# Shaping a nanobody against a Microvirga DUF469 family protein

The target, a DUF469 family protein from Microvirga, or one domain of it: MNNEPCDRRSGKPLSEYVKIVADELPIDAVGLWQIVPQGRLGFGFEGEALTDFVRRCIAELLSRGAVPVVGGGESEHEWIVQRQYGSTPEEIIDNVVREWLANGARDEDPGGLWFALREYVWMPPG

The starting nanobody: QVQLVESGGGLVQAEGSLRLSCLVSGDINDAFRMGWYRQAPGKQREFVARIFEYNFIFYADSVRGRFTISKDNSKKTLYLQMGSLQPEDTAVYYCRLIDYDHYWGQGTQVTVSS

The two are predicted to dock like this:
């Protein structure tokens, strides 16, 4: 038990990665397709350790003011808010993780869920 | 260790074209997910285009239809073909490895004169 886990490719410690992923938000959205493989392949996490990593990354993104989004596709909007996950950070984390686990804890793809700061997001009425 | 070196920037007249290149060196196996970002004077750095495995490609709305991202895996080079350039496209353009390592190039200046 020498130190915190490190990314296999870069050597970056876990705490540094979590900080860096959220520092991306002013520049670009952050997607589950980036987070899940980072935990599984980068840090070597499996099972509950992988789930805890995913939860920690989402929590950090939400603490910075991000909301769950998907790409706008062919619409005029880059990002569209996803309100089905709830309104509090705990609700959002739990529901996103539950959905991900129910779908087999897959690595996801870029067409799936992302997190973006509200100023970049279209919030349709309702 | 990974390094990204951009080239191809310069001064161009409005409605002109420019092609940026980004050479990737270091120990990055086959899979890299890359993008172009830019920072205009007095503005925050912003997303321009990104390309993932199997040519999944995304563009910012402001450049869609005018810019084309591509890569040549055998040359480990990312390209941005910029057409119909306008003064608003003036910025330092940065190449980036988007994956969990967050590697950036040093940038190349593009200046579009009216």
């Amino acid at each position: 038990m020498n130190n915190e886990p490190c990314d296999r490719r870069s050597g970056k410690p876990l705490s540094e990665y979590v900080k860096i992923v959220a520092d991306e938000l002013p520049i670009d959205a952050v997607g589950l397709w980036q987070i899940v493989p980072q935990g599984r392949l980068g840090f070597g996490f499996e099972g509950e350790a992988l789930t805890d990593f995913v939860r920690r990354c989402i929590a950090e993104l939400l603490s910075r003011g991000a909301v769950p989004v998907v790409g706008g596709g062919e619409s005029e909007h880059e990002w569209i808010v996803q309100r089905q996950y709830g309104s509090t950070p705990e609700e959002i984390i739990d529901n996103v993780v539950r959905e991900w686990l129910a779908n087999g804890a897959r690595d996801e793809d870029p067409g799936g869920l992302w997190f973006a700061l509200r100023e970049y997001v279209w919030m349709p009425p309702g | 260790q990974v390094q990204l070196v951009e080239s191809g920037g310069g001064l161009v007249q409005a409605e002109g074209s420019l092609r940026l290149s980004c050479l990737v060196s270091g120990d990055i196996n086959d899979a890299f997910r890359m993008g172009w970002y830019r920072q205009a004077p007095g503005k925050q750095r912003e997303f321009v285009a990104r390309i993932f495995e199997y040519n999944f490609i995304f563009y910012a709305d402001s450049v869609r239809g005018r810019f084309t991202i591509s890569k040549d895996n055998s040359k480990k080079t990312l390209y941005l073909q910029m057409g119909s350039l306008q003064p608003e496209d003036t910025a330092v353009y940065y190449c980036r490895l988007i994956d969990y390592d967050h590697y950036w190039g040093q940038g190349t200046q593009v200046t579009v004169s009216s």

The target site combines helical residues, including Y17, E24, I27, W33, Q34 and Q38, with W114 on a strand and D7, R9, D28, E78 and P110 in loops.

All structures and binding outcomes here are computer predictions, with nothing measured. Numbering runs sequentially along each chain, and CDR1 to CDR3 are the nanobody's binding loops.

## Round 1: Y to T at position 100

What does a small polar residue do in CDR3?

Result: Predicted binding is reduced. Neither design has a reliable placement on the target, so contacts cannot explain why.

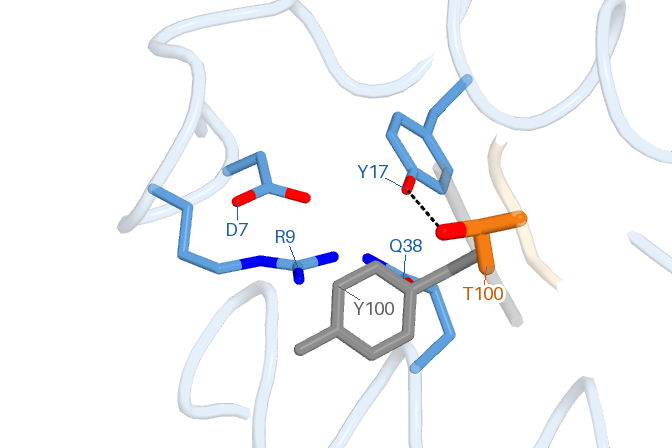
Y to T at position 100, old side chain gray and new orange, with target D7, R9, Y17 and Q38 in blue. Each close-up shows one of several predicted models, with close polar atoms joined by dashes; the text goes by what most predictions agree on, which may be fewer bonds.

## Round 2: A to I at position 31, R to F at 50, F to M at 58

How do these hydrophobic replacements in CDR1 and CDR2 fare?

Result: They come out behind in the prediction. Placement remains uncertain, and no swap can be singled out.

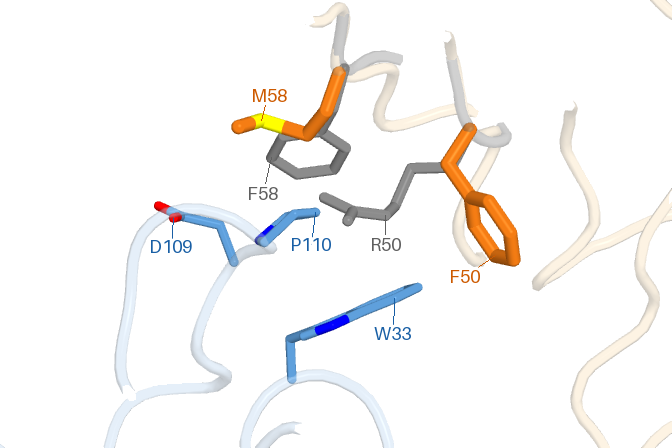
R to F at position 50 and F to M at 58, old binder overlaid on the new pose, with target W33, D109 and P110.

## Round 3: Y to W at position 100

What about a larger ring in CDR3?

Result: Predicted binding is essentially unchanged, still without a dependable pose. Tryptophan passes where threonine does not, suggesting a preference for aromatics.

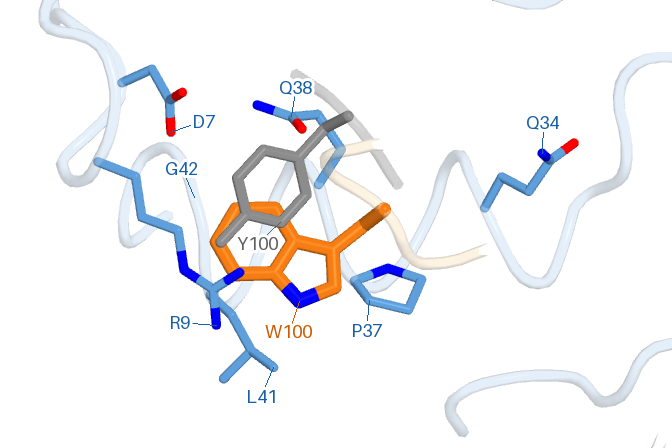
Y to W at position 100, with target R9, Q34 and Q38.

## Round 4: H to W at position 102

What happens when CDR3's histidine becomes tryptophan?

Result: Predicted binding is greatly improved, and this becomes the baseline. A credible pose emerges, with binder W102 against target Y17, V21 and E24. Its broad ring probably anchors the loop by covering this helical patch.

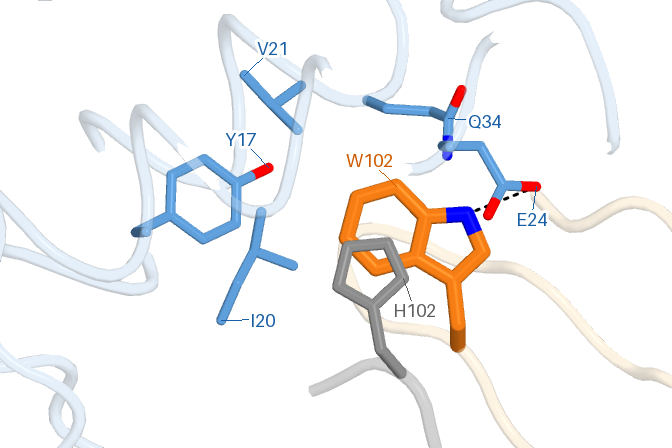
H to W at position 102, with target Y17, V21 and E24.

## Round 5: F to L at position 56

Does this CDR2 ring matter?

Result: Predicted binding stays about level, and the swap is not kept. Neither side chain steadily touches the target, which may explain the indifference.

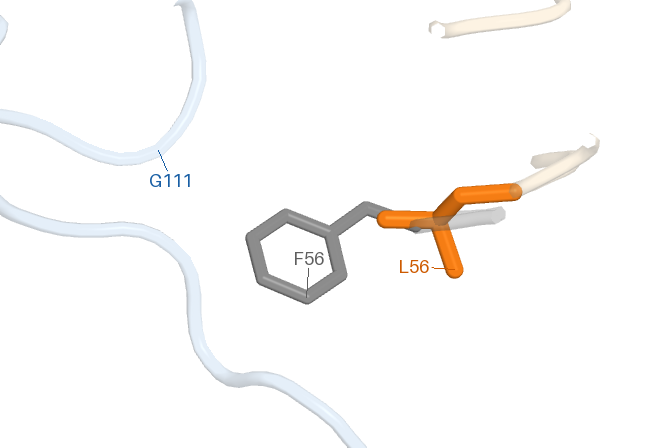
F to L at position 56, with target G111.

## Round 6: D to N at position 99

What follows from neutralizing this CDR3 acid?

Result: Predicted binding is about the same, so the baseline stands. A salt bridge to target R9 gives way to a backbone hydrogen bond with target Q34, possibly an even trade.

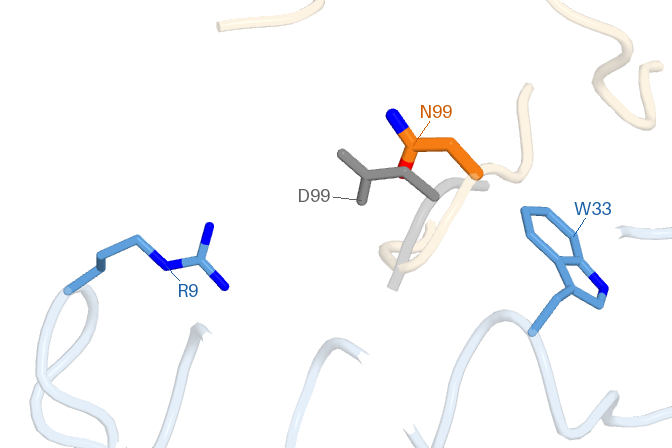
D to N at position 99, with target R9 and W33.

## Round 7: R to G at position 33, R to K at 50

How does replacing arginines in CDR1 and CDR2 play out?

Result: Predicted binding is roughly unchanged, and neither swap is kept. Binder position 33 loses its salt bridges to target D28 and E78 and its packing on target W33 and W114. Binder K50 still pairs with target D28, and a shifted pose brings framework Y37 and F47 against that acid, perhaps compensating.

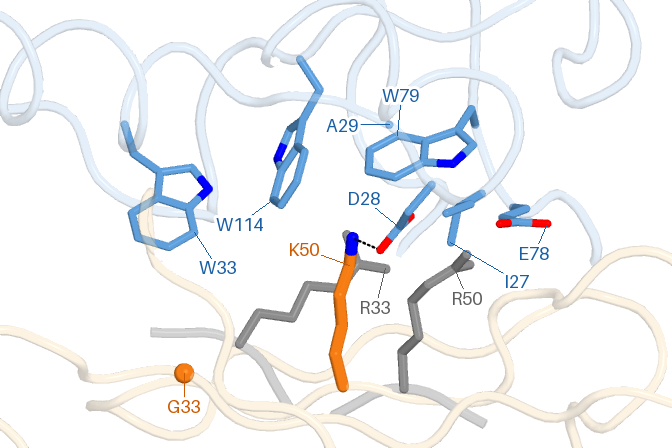
R to G at position 33 and R to K at 50, with target D28, W33, E78 and W114.

## Round 8: Y to N at position 103

What does a small amide do at CDR3's end?

Result: The design falls behind in the prediction. A hydrogen bond to target R9 disappears, and the asparagine only grazes target K12. The pose also moves, separating binder R33 from target D28, so the cost may be partly indirect.

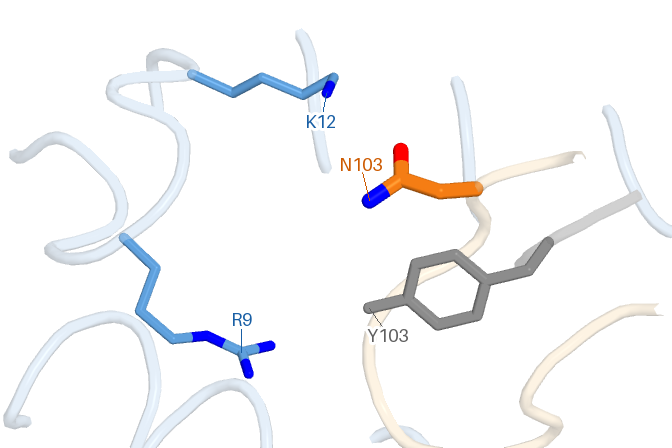
Y to N at position 103, with target R9 and K12.

## Round 9: R to S at position 33, Y to K at 100

What if CDR1 loses a positive charge and CDR3 gains one?

Result: Predicted binding is sharply reduced, and no reliable pose remains. In the baseline, binder Y100 hydrogen-bonds to target R9 and lies against target Q34, P37, Q38, L41 and G42. Since round 7 tolerates losing binder R33, the missing ring is the likelier cause.

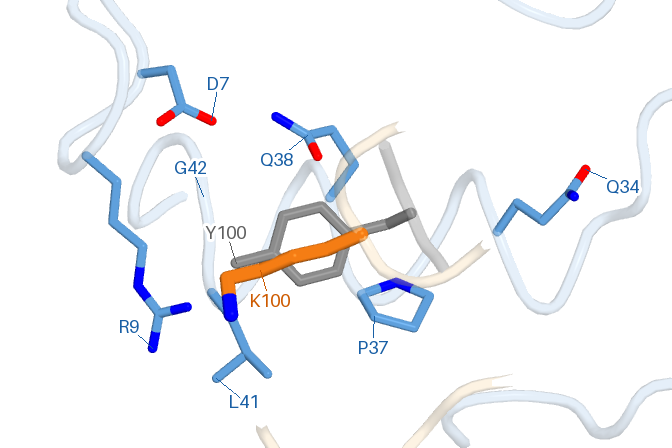
Y to K at position 100, with target R9, P37 and L41.

## Round 10: R to N at position 33, R to K at 50, Y to Q at 100

How do polar swaps across all three loops fare?

Result: Predicted binding is reduced. In a shifted pose, binder K50 keeps the bridge to target D28, but binder N33 merely brushes target W33. The glutamine scarcely reaches target R9, P37 and Q38, again suggesting that the tyrosine's packing is missed.

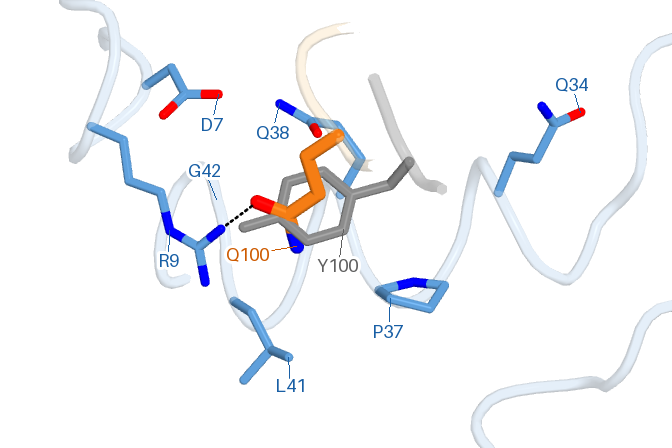
Y to Q at position 100, with target R9, P37 and Q38.

## Round 11: F to L at position 32, Y to N at 100

What comes of removing rings from CDR1 and CDR3?

Result: This pair trails the baseline in the prediction. The pose shifts, and binder position 32 loses its faint touch on target W33. The asparagine hydrogen-bonds to target Q38 but covers much less surface than tyrosine, a plausible contributor.

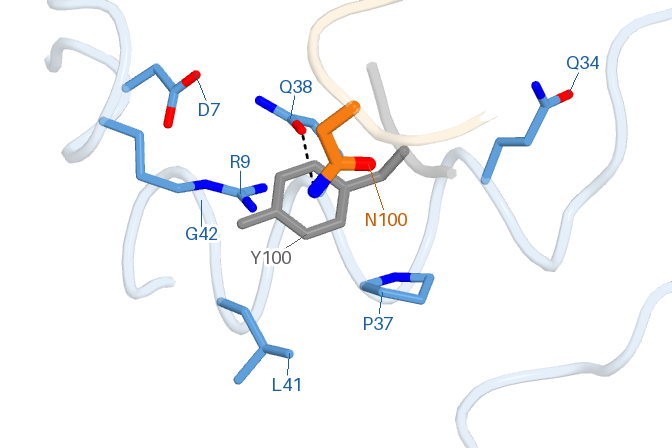
Y to N at position 100, with target R9 and Q38.

## Round 12: R to V at position 33, D to L at 101

What if charges in CDR1 and CDR3 become hydrophobic side chains?

Result: Predicted binding is improved, and both swaps enter the baseline. Valine gives up arginine's salt bridges and rests on target W33 and P110. Leucine packs against target R9 instead of pairing with it, and removes a negative charge near target D7. Nonpolar packing may suit these spots, though neither swap is tested alone.

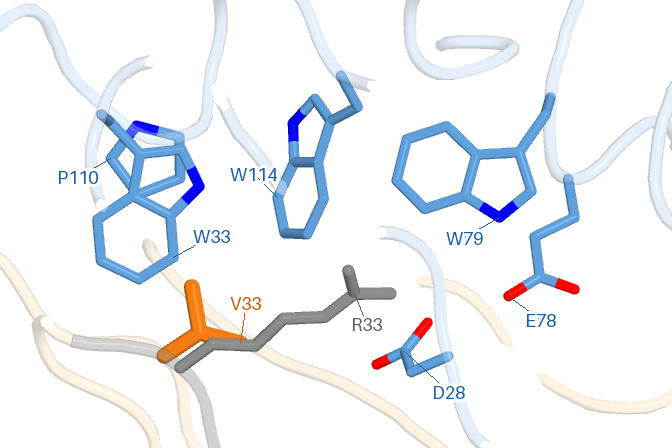
R to V at position 33, with target D28, W33, E78 and P110.

## Round 13: D to S at position 30, E to R at 53, D to E at 99

What does altering an acid in each loop do?

Result: The design comes out far behind in the prediction. Binder positions 30 and 53 lack steady contacts before and after, while E99 keeps the aspartate's bonds to target R9 and Q34. Binder D27 loses a backbone hydrogen bond to target R9, but the contacts hardly explain so large a drop.

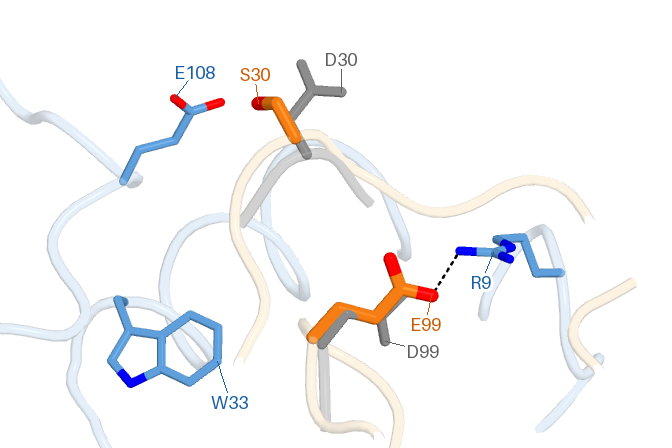
D to E at position 99 and D to S at 30, with target R9, W33 and E108.

## Round 14: F to Y at position 52, F to R at 58, I to L at 98

How does a more polar CDR2 fare alongside a reshaped CDR3 side chain?

Result: It comes out ahead in the prediction, and all three swaps join the baseline. Binder Y52 stays on target P110 as the pose shifts. Binder R58 trades packing on target E76 and H77 for a hydrogen bond to target E78's backbone. Binder L98 remains on target W33 and adds a backbone hydrogen bond to target Q34. These bonds may help, but the credit cannot be divided.

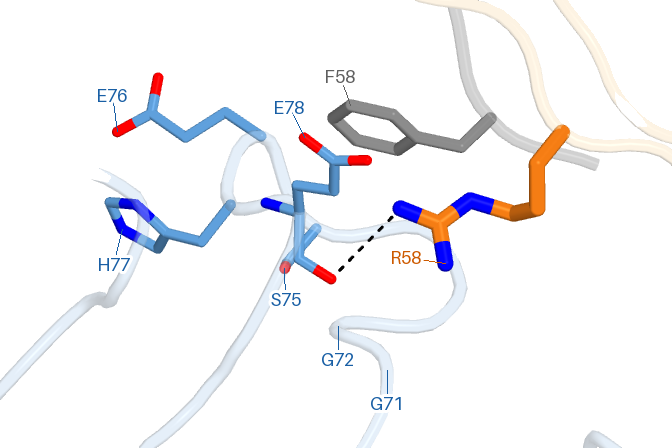
F to R at position 58, with target E76, H77 and E78.

## Round 15: L to P at position 98

What does proline do within CDR3?

Result: Predicted binding is greatly reduced. Contacts with target W33 and Q34 persist, but binder D27 and Y100 lose hydrogen bonds to target R9 and S10, respectively. Proline's constrained backbone may distort the loop.

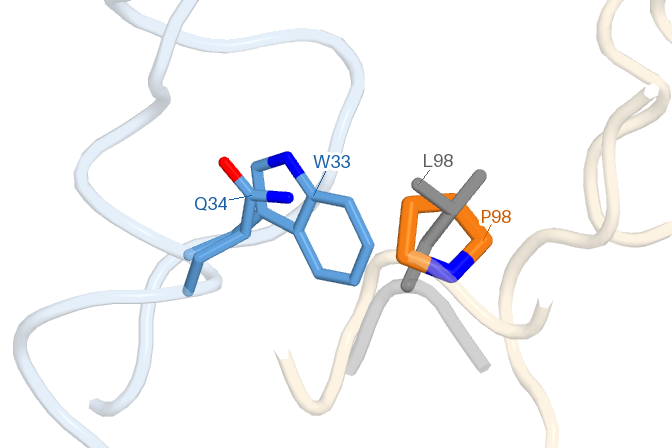
L to P at position 98, with target W33 and Q34.

## Round 16: F to Y at position 32

Does an added hydroxyl in CDR1 matter?

Result: The swap lands far behind in the prediction. Phenylalanine makes no steady contact, and tyrosine only skims target W33 and P110. The pose moves and backbone hydrogen bonds to target R9 and Q34 vanish, so the phenylalanine may support loop shape.

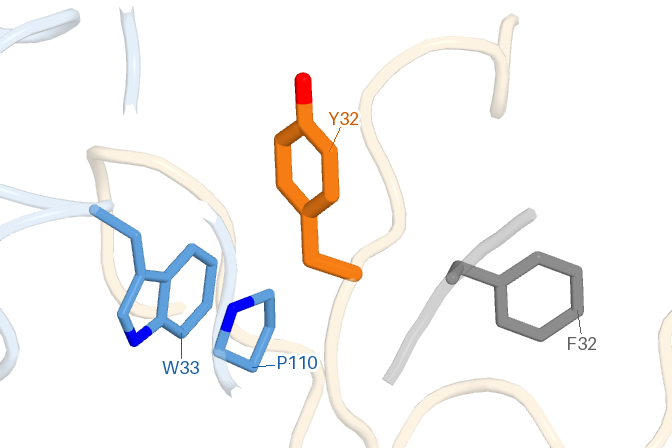
F to Y at position 32, old binder overlaid on the new pose, with target W33 and P110.

## Round 17: Y to D at position 54

What if an acid replaces this CDR2 ring?

Result: Predicted binding is strongly reduced. Neither residue steadily touches the target, although contacts with target D28, W33 and Q34 are lost elsewhere. The effect appears indirect, and its cause is unclear.

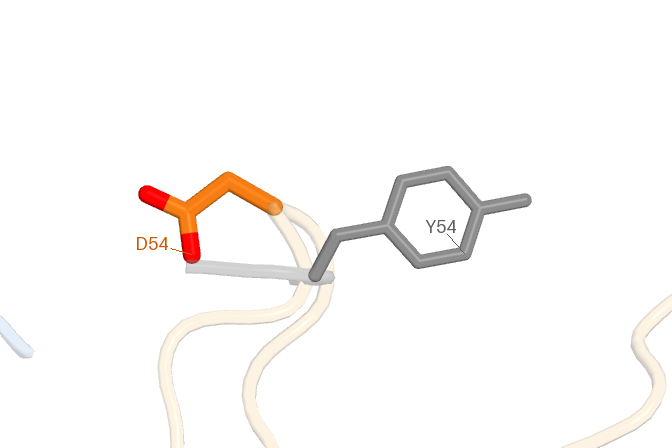
Y to D at position 54, old binder overlaid on the new pose, with no target residue near enough to draw.

## What this target wants

The best design comes from round 14 and is far ahead of the start in predicted binding. It carries V33, Y52, R58, L98, L101 and W102.

Its sequence: QVQLVESGGGLVQAEGSLRLSCLVSGDINDAFVMGWYRQAPGKQREFVARIYEYNFIRYADSVRGRFTISKDNSKKTLYLQMGSLQPEDTAVYYCRLLDYLWYWGQGTQVTVSS

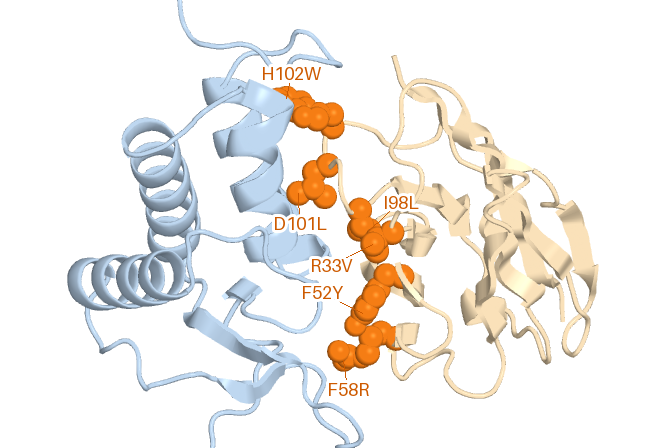
The final complex, target pale blue and binder pale orange, with changed side chains as orange spheres.

In this moderately confident interface, the predictions favor an aromatic CDR3. Binder W102, the only swap to improve predicted binding alone, ends up among target Y17, I20 and F43 and hydrogen-bonds to target Q38. Binder Y100 lies against target D7 and R9, and every design lacking a ring there falls behind.

Around that core, the predictions favor aliphatic side chains at binder positions 33 and 98, against target W33, and at 101, against target Q34. In CDR2, positively charged R50 pairs with target D28, Y52 covers target P110, and R58 donates a hydrogen bond to target E78's backbone. Binder R96 pairs with target E24, while framework Y37, R45, F47 and W104 gather around target I27 and D28.

The predictions argue against nonaromatic residues at binder position 100, asparagine at 103 and proline at 98. They also favor keeping binder F32 and Y54, even though neither steadily touches the target.